# Redesigning an antibody against an ABM domain protein

The surface this antibody Fv covers runs from a helical patch, through a proline-containing loop, to strands bearing charged side chains. It belongs to an ABM domain-containing protein from Gammaproteobacteria.

Target sequence: MIVIRIRLKVDQENKHALLTHLKTEVQKNKTLSGCLTYSLYQDVSESNTYLLYEEWDNLESFNLYKNSAEFQKIMIALSPLLAGPPDSVYYDSEIVGP

Starting design: VH: EVQLQQSGPELVKPGASVKMSCKASGYGSTSQLAHWVKQKPGQGLEWIGYIFLDDGYIKYNEKFKGKATLTSDKSSSTAYMELSSLTSEDSAVYYCARDLVMSYWGQGTLVTVSA VL: DIVMTQSPATLSVTPGDRVSLSCRASQSVYNWLHWYRQKSHESPRLLIKYVNILESGIPSRFSGSGSGSDFTLSINSVEPEDVGVYYCQNTDQTPVTFGSGTKLEIK

All structures and binding changes here are computed predictions, not laboratory observations.

Binder residues are marked HC (heavy chain) or LC (light chain) and numbered sequentially along each chain; unmarked residues belong to the target. Each round modifies the template, meaning the best design so far.

## Round 1: HC D54Q/LC Q93I

Problem: Is the HC D54Q/LC Q93I variant a stronger binder?

Solution: No, it is predicted to be far weaker. In the template, HC Asp54 in CDR-H2 forms a salt bridge with Lys9, despite the like charge of nearby Glu46. LC Gln93 in CDR-L3 only grazes Pro85 and Pro86. The variant has no reliable pose. Losing the bridge is a plausible cause, but neither substitution is tested alone.

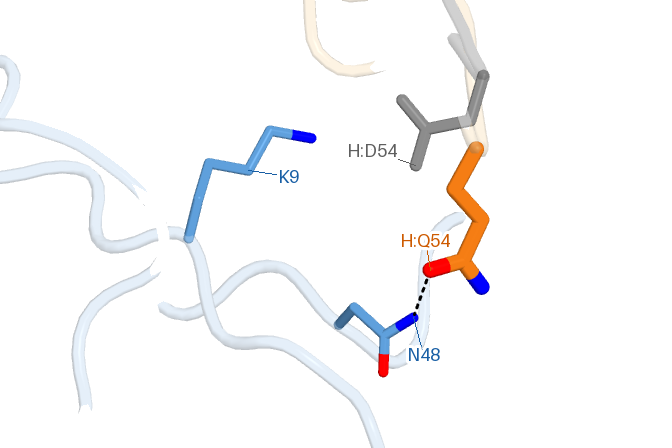
HC D54Q near Lys9 and Asn48, with the old side chain gray, the new one orange and target residues blue. In every panel, a dashed line is a polar contact in that particular model; only those that persist from model to model count as bonds in the text.

## Round 2: HC S31M

Problem: Does HC S31M weaken or strengthen predicted binding?

Solution: It weakens it. HC Ser31 in CDR-H1 brushes Ala83, whereas methionine finds no lasting contact. Although HC Leu100 gains packing on Leu82, the longer side chain itself seems to offer nothing here.

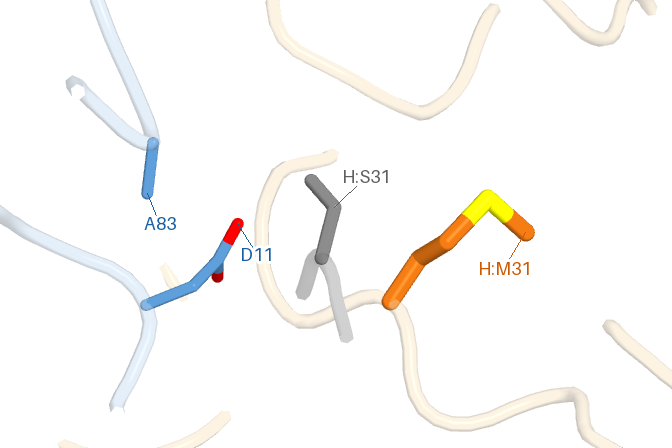
HC S31M with Asp11 and Ala83.

## Round 3: HC Y57R

Problem: Does the HC Y57R variant hold the target more tightly?

Solution: Seemingly not; its predicted grip loosens greatly. HC Tyr57 in CDR-H2 lies against Arg7 and hydrogen-bonds to Asp87. Arginine removes the ring and brings positive charge toward Arg7, which may be costly in this template, but the modelled pose is too uncertain to tell.

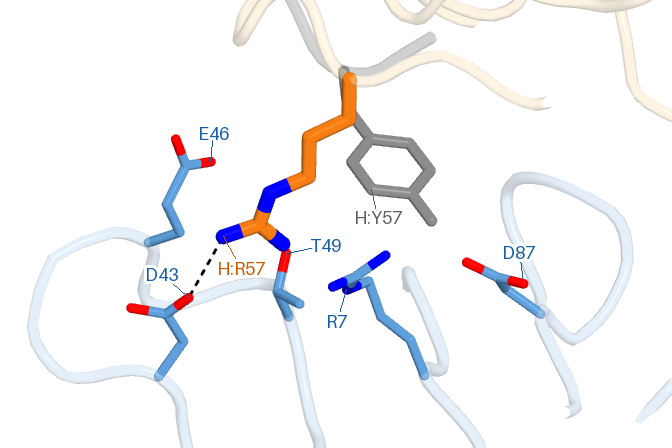
HC Y57R with Arg7, Glu46 and Asp87.

## Round 4: HC Y50W

Problem: Is HC Y50W expected to increase affinity?

Solution: No, a decrease is expected. Both rings rest on Pro85 from CDR-H2. With tryptophan, however, HC Phe52 loses its packing on Ala83, while HC Leu100 picks up Leu82. The bulkier ring may disturb its neighbor's fit.

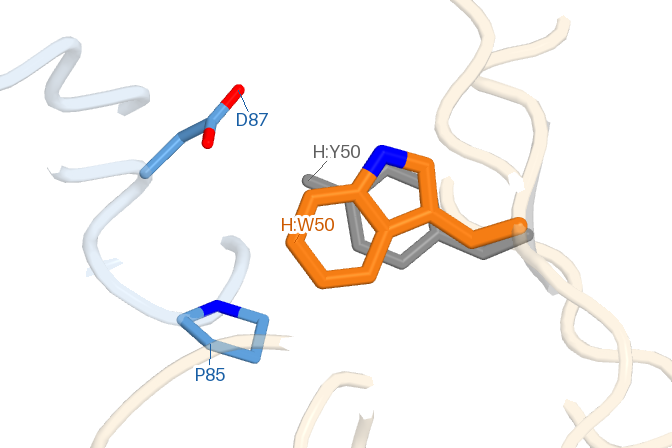
HC Y50W with Pro85 and Asp87.

## Round 5: LC Y30M

Problem: Is the LC Y30M variant a stronger binder?

Solution: No, the model makes it weaker. Like tyrosine, methionine at this CDR-L1 position meets the helical residues Phe71, Gln72 and Met75. HC Leu100 gains Leu82, but LC Trp32 loses its hydrogen bond to the Met75 backbone. A rigid ring may brace this loop better than a flexible chain.

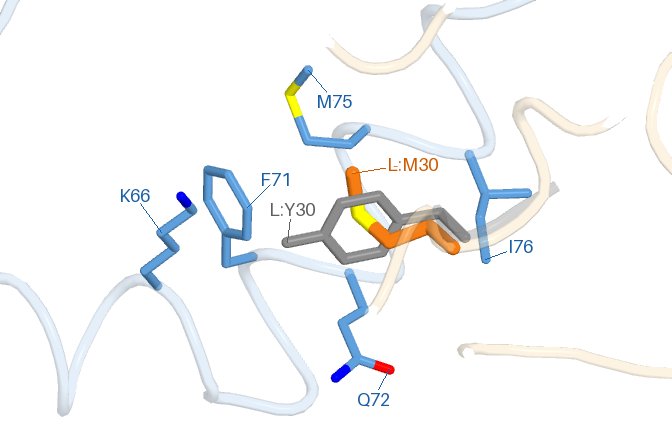
LC Y30M with Phe71, Gln72 and Met75.

## Round 6: LC Y50E

Problem: Does LC Y50E weaken or strengthen predicted binding?

Solution: It weakens it sharply. LC Tyr50 in CDR-L2 covers Ser79 and hydrogen-bonds to its backbone. The variant cannot be placed with confidence. Glutamate probably suits this uncharged spot poorly, lacking both the ring and the hydroxyl donor.

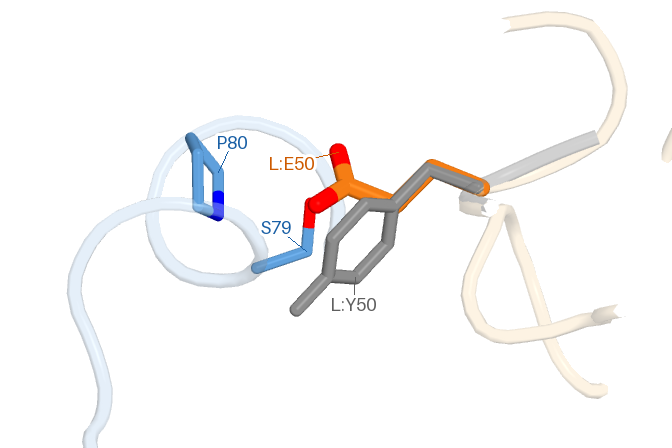
LC Y50E overlaid on the template's pose, with Ser79 and Pro80.

## Round 7: HC F52V

Problem: Does the HC F52V variant hold the target more tightly?

Solution: Seemingly not; its computed grip is far looser. HC Phe52 in CDR-H2 packs against both Lys9 on a strand and Ala83 in the loop. No dependable pose emerges with valine, which is probably too short to span them.

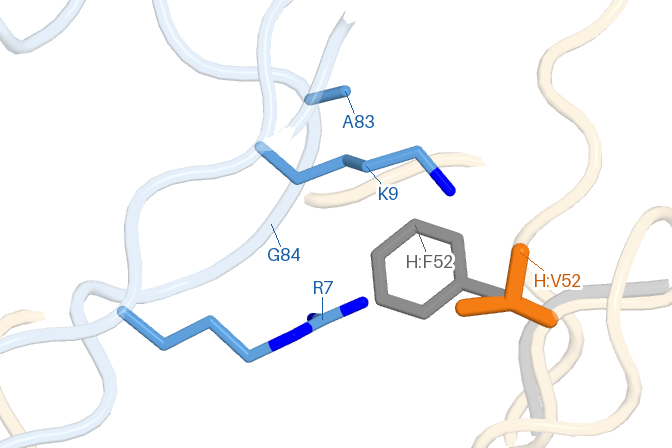
HC F52V overlaid on the template's pose, with Lys9 and Ala83.

## Round 8: LC Y30W/V96K

Problem: Is LC Y30W/V96K expected to increase affinity?

Solution: No, a large decrease is expected. LC Tyr30 sits on Phe71, Gln72 and Met75, and LC Val96 in CDR-L3 skims Pro85. The variant's pose is uncertain. Either an oversized ring or a charge beside the nonpolar proline could be responsible.

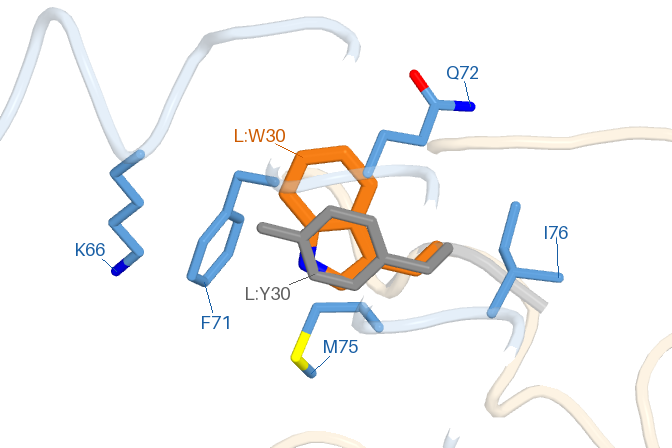
LC Y30W overlaid on the template's pose, with Phe71, Gln72 and Met75.

## Round 9: LC D92L

Problem: Is the LC D92L variant a stronger binder?

Solution: Yes, it is predicted to be stronger. LC Asp92 in CDR-L3 only brushes Pro86. Leucine lightly touches Met75, Pro85 and Pro86, and LC Tyr50 gains packing on Pro80. Removing a charge from these nonpolar surroundings may matter more than the faint new contacts. This variant becomes the template.

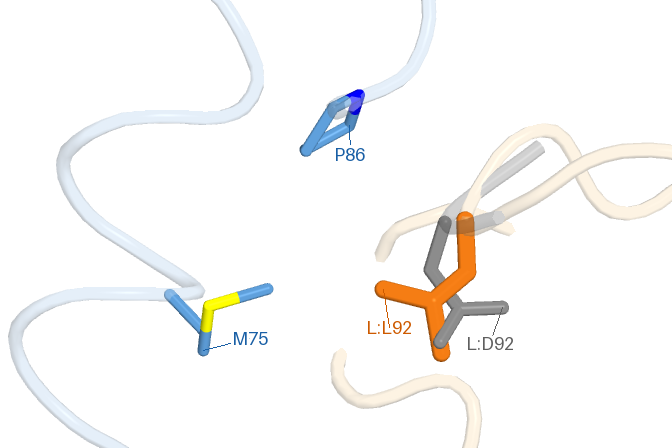
LC D92L with Met75 and Pro86.

## Round 10: HC L33Q

Problem: Does HC L33Q weaken or strengthen predicted binding?

Solution: It weakens it greatly. HC Leu33 in CDR-H1 grazes Ala83 and Gly84. Glutamine grazes Pro85 as well, but HC Leu100 no longer packs on Ala83. A polar amide may be unwelcome against this nonpolar loop.

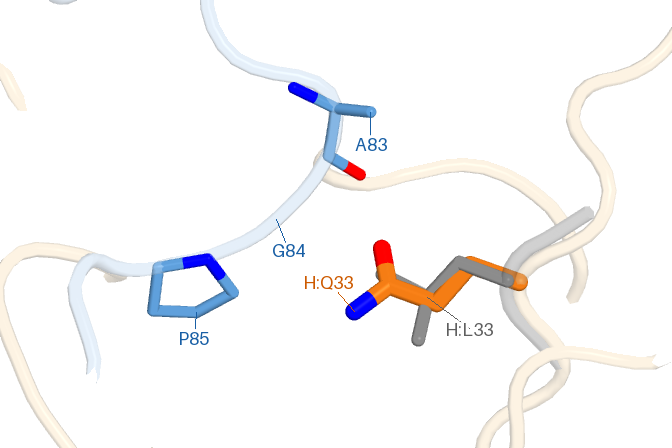
HC L33Q with Ala83, Gly84 and Pro85.

## Round 11: HC S29Y

Problem: Does the HC S29Y variant hold the target more tightly?

Solution: Seemingly not; its predicted grip stays similar. Neither side chain keeps contact with the target from this CDR-H1 position. HC Leu100 again gains Leu82, with no evident benefit. The template keeps serine.

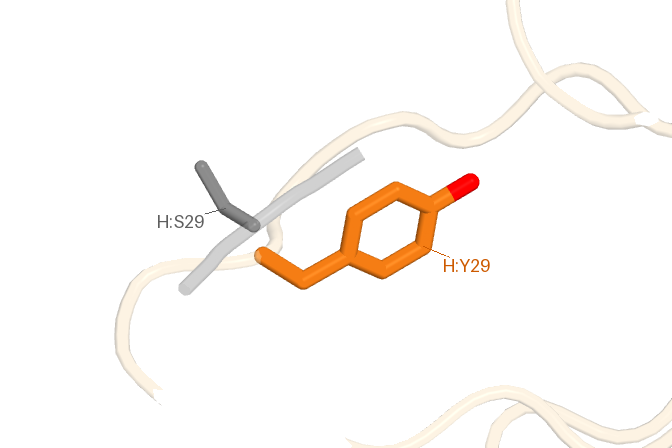
HC S29Y, with no target residue close enough to draw.

## Round 12: HC F52W

Problem: Is HC F52W expected to increase affinity?

Solution: No, little change is expected. Tryptophan preserves the packing on Lys9 and Ala83 and adds Gly84. Given the valine result, an aromatic ring appears to matter more than extra area. Phenylalanine stays.

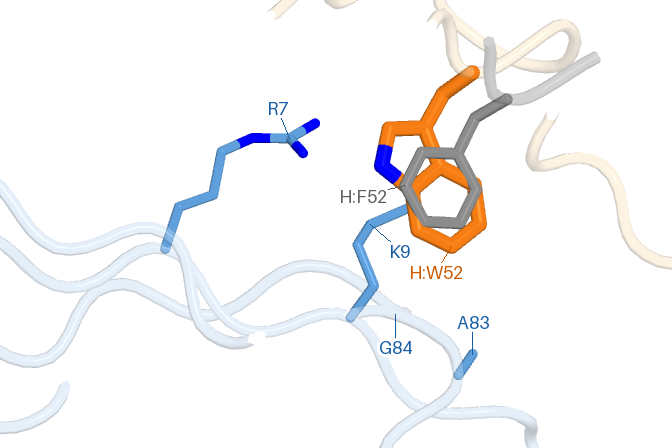
HC F52W with Lys9, Ala83 and Gly84.

## Round 13: HC Y50W/F52S

Problem: Is the HC Y50W/F52S variant a stronger binder?

Solution: No, it is modelled as much weaker. HC Trp50 leaves Pro85 and merely grazes Arg7, while HC Ser52 gives up Ala83 and hardly reaches Lys9. Shrinking one ring apparently does not compensate for enlarging the other, consistent with rounds 4 and 7.

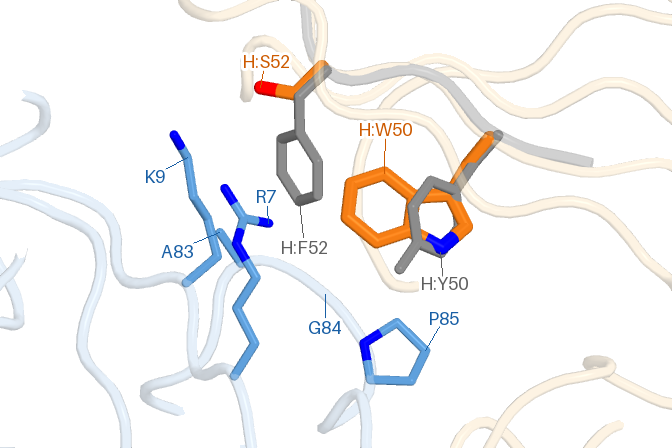
HC Y50W/F52S with Arg7, Lys9, Ala83 and Pro85.

## Round 14: HC Y57R

Problem: Does HC Y57R weaken or strengthen predicted binding, now that the template carries LC D92L?

Solution: It strengthens it. Arginine still packs on Arg7, despite their like charges, and trades tyrosine's hydrogen bond to Asp87 for a salt bridge with Glu46. HC Asp55 loses its bridge to Arg7.

Only LC Leu92 distinguishes this variant from that of round 3. It may steady the complex enough for arginine to help, though the contacts do not explain the reversal. HC Y57R joins the template.

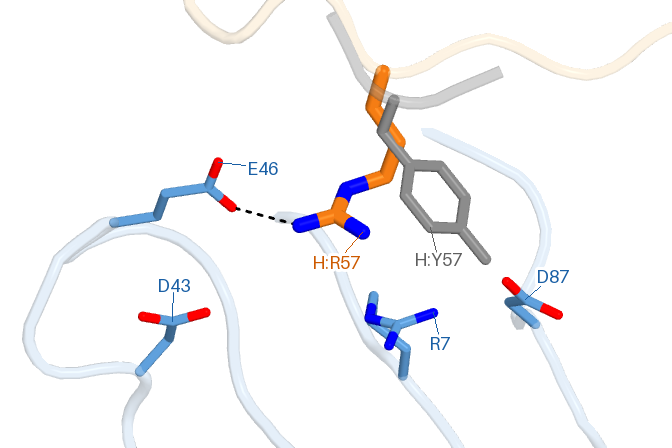
HC Y57R with Arg7, Asp43, Glu46 and Asp87.

## Round 15: LC Y30F

Problem: Does the LC Y30F variant hold the target more tightly?

Solution: Seemingly not; its computed grip is about the same. Phenylalanine keeps the packing on Phe71, Gln72 and Met75, suggesting that the ring matters and the hydroxyl is dispensable. Tyrosine stays.

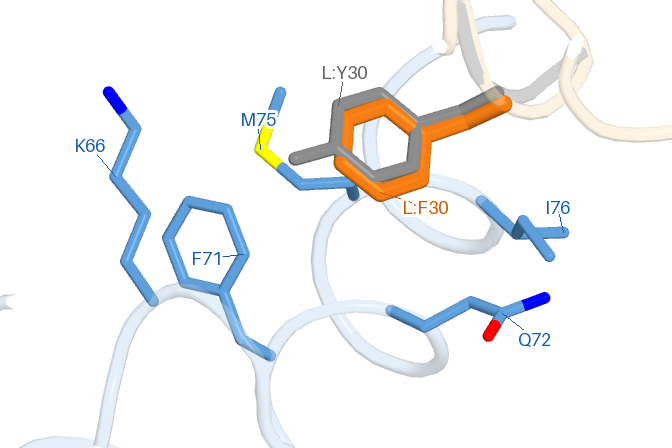
LC Y30F with Phe71, Gln72 and Met75.

## Round 16: HC L100H/V101A

Problem: Is HC L100H/V101A expected to increase affinity?

Solution: Yes, an increase is expected. HC Leu100 in CDR-H3 packs on Ala83, Gly84 and Pro85. Histidine retains the first two and hydrogen-bonds to the backbones of Ser79 and Leu82. Neither HC Val101 nor its replacement makes lasting target contact. Elsewhere, LC Asn31 gains a hydrogen bond to the Ile76 backbone, and LC Thr94 settles on Pro85.

Satisfying backbone groups at the helix end is a plausible explanation, but an indirect contribution from the alanine cannot be excluded. Both substitutions enter the template.

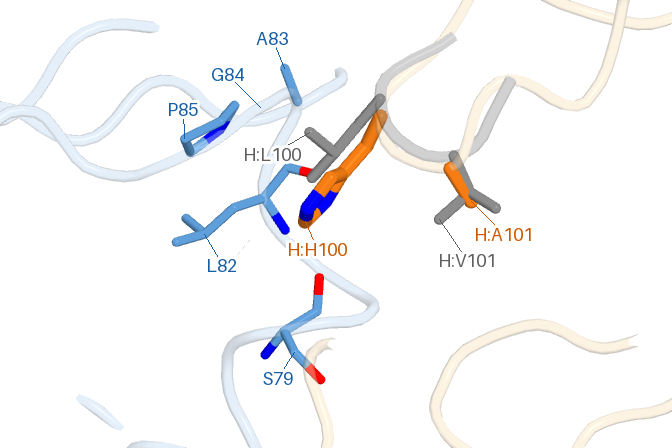
HC L100H/V101A with Ser79, Leu82, Ala83, Gly84 and Pro85.

## Round 17: HC D55Q/LC T91S

Problem: Is the HC D55Q/LC T91S variant a stronger binder?

Solution: No, it is predicted to be weaker. HC Asp55 in CDR-H2 forms a salt bridge with Lys9, close to the like-charged Glu46. Glutamine packs on both but offers Lys9 only a hydrogen bond. HC Arg57 regains its bridge to Glu46, which has lapsed in the template. In CDR-L3, LC Ser91 brushes Pro85 and Pro86 just as threonine does. The lost charge pair with Lys9 may be the cost, though the substitutions are not separated.

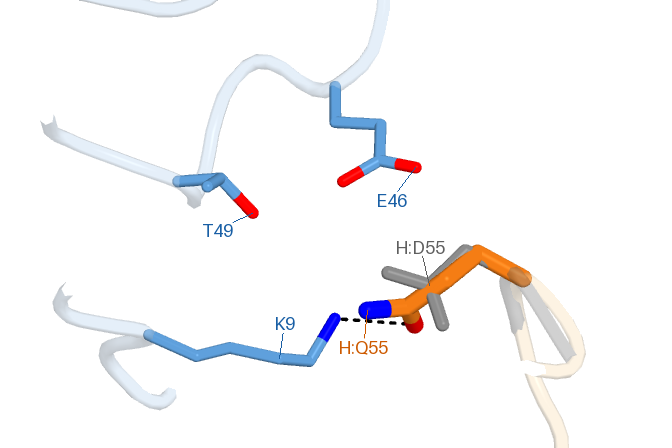
HC D55Q with Lys9, Glu46 and Thr49.

## The resulting design

The best design is that of round 16, carrying HC Y57R/L100H/V101A and LC D92L. It is predicted to bind far better than the starting design, with a confidently modelled interface.

Final design: VH: EVQLQQSGPELVKPGASVKMSCKASGYGSTSQLAHWVKQKPGQGLEWIGYIFLDDGRIKYNEKFKGKATLTSDKSSSTAYMELSSLTSEDSAVYYCARDHAMSYWGQGTLVTVSA VL: DIVMTQSPATLSVTPGDRVSLSCRASQSVYNWLHWYRQKSHESPRLLIKYVNILESGIPSRFSGSGSGSDFTLSINSVEPEDVGVYYCQNTLQTPVTFGSGTKLEIK

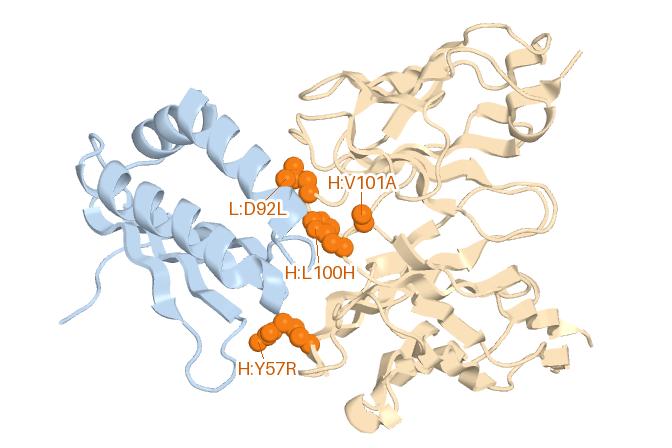
The final complex, with the target pale blue, the binder pale orange and the changed side chains as orange spheres.

## What this target wants

On the helical patch, the predictions favor aromatic cover: tyrosine or phenylalanine at LC 30 against Phe71, Gln72 and Met75, and LC Tyr50 on Ser79 and Pro80. LC Asn31 and LC Trp32, never varied, add packing and backbone hydrogen bonds.

Along the loop, they favor HC Tyr50 on Pro85, phenylalanine or tryptophan at HC 52 spanning Ala83 and Lys9, and leucine at HC 33 and LC 92. HC His100, introduced together with HC Ala101, supplies hydrogen bonds to the target's backbone.

On the strands, the favored design pairs HC Asp54 and HC Asp55 with Lys9, and HC Lys59 with Asp87. HC Arg57 packs on Arg7 but is favored only with LC Leu92 present.

The predictions argue against replacing the interface rings with small, flexible or charged side chains, except at HC 57 in that setting. They also disfavor tryptophan at HC 50, methionine at HC 31 and glutamine at HC 33. Neutralizing either aspartate beside Lys9 looks risky, although each is tested only alongside another substitution.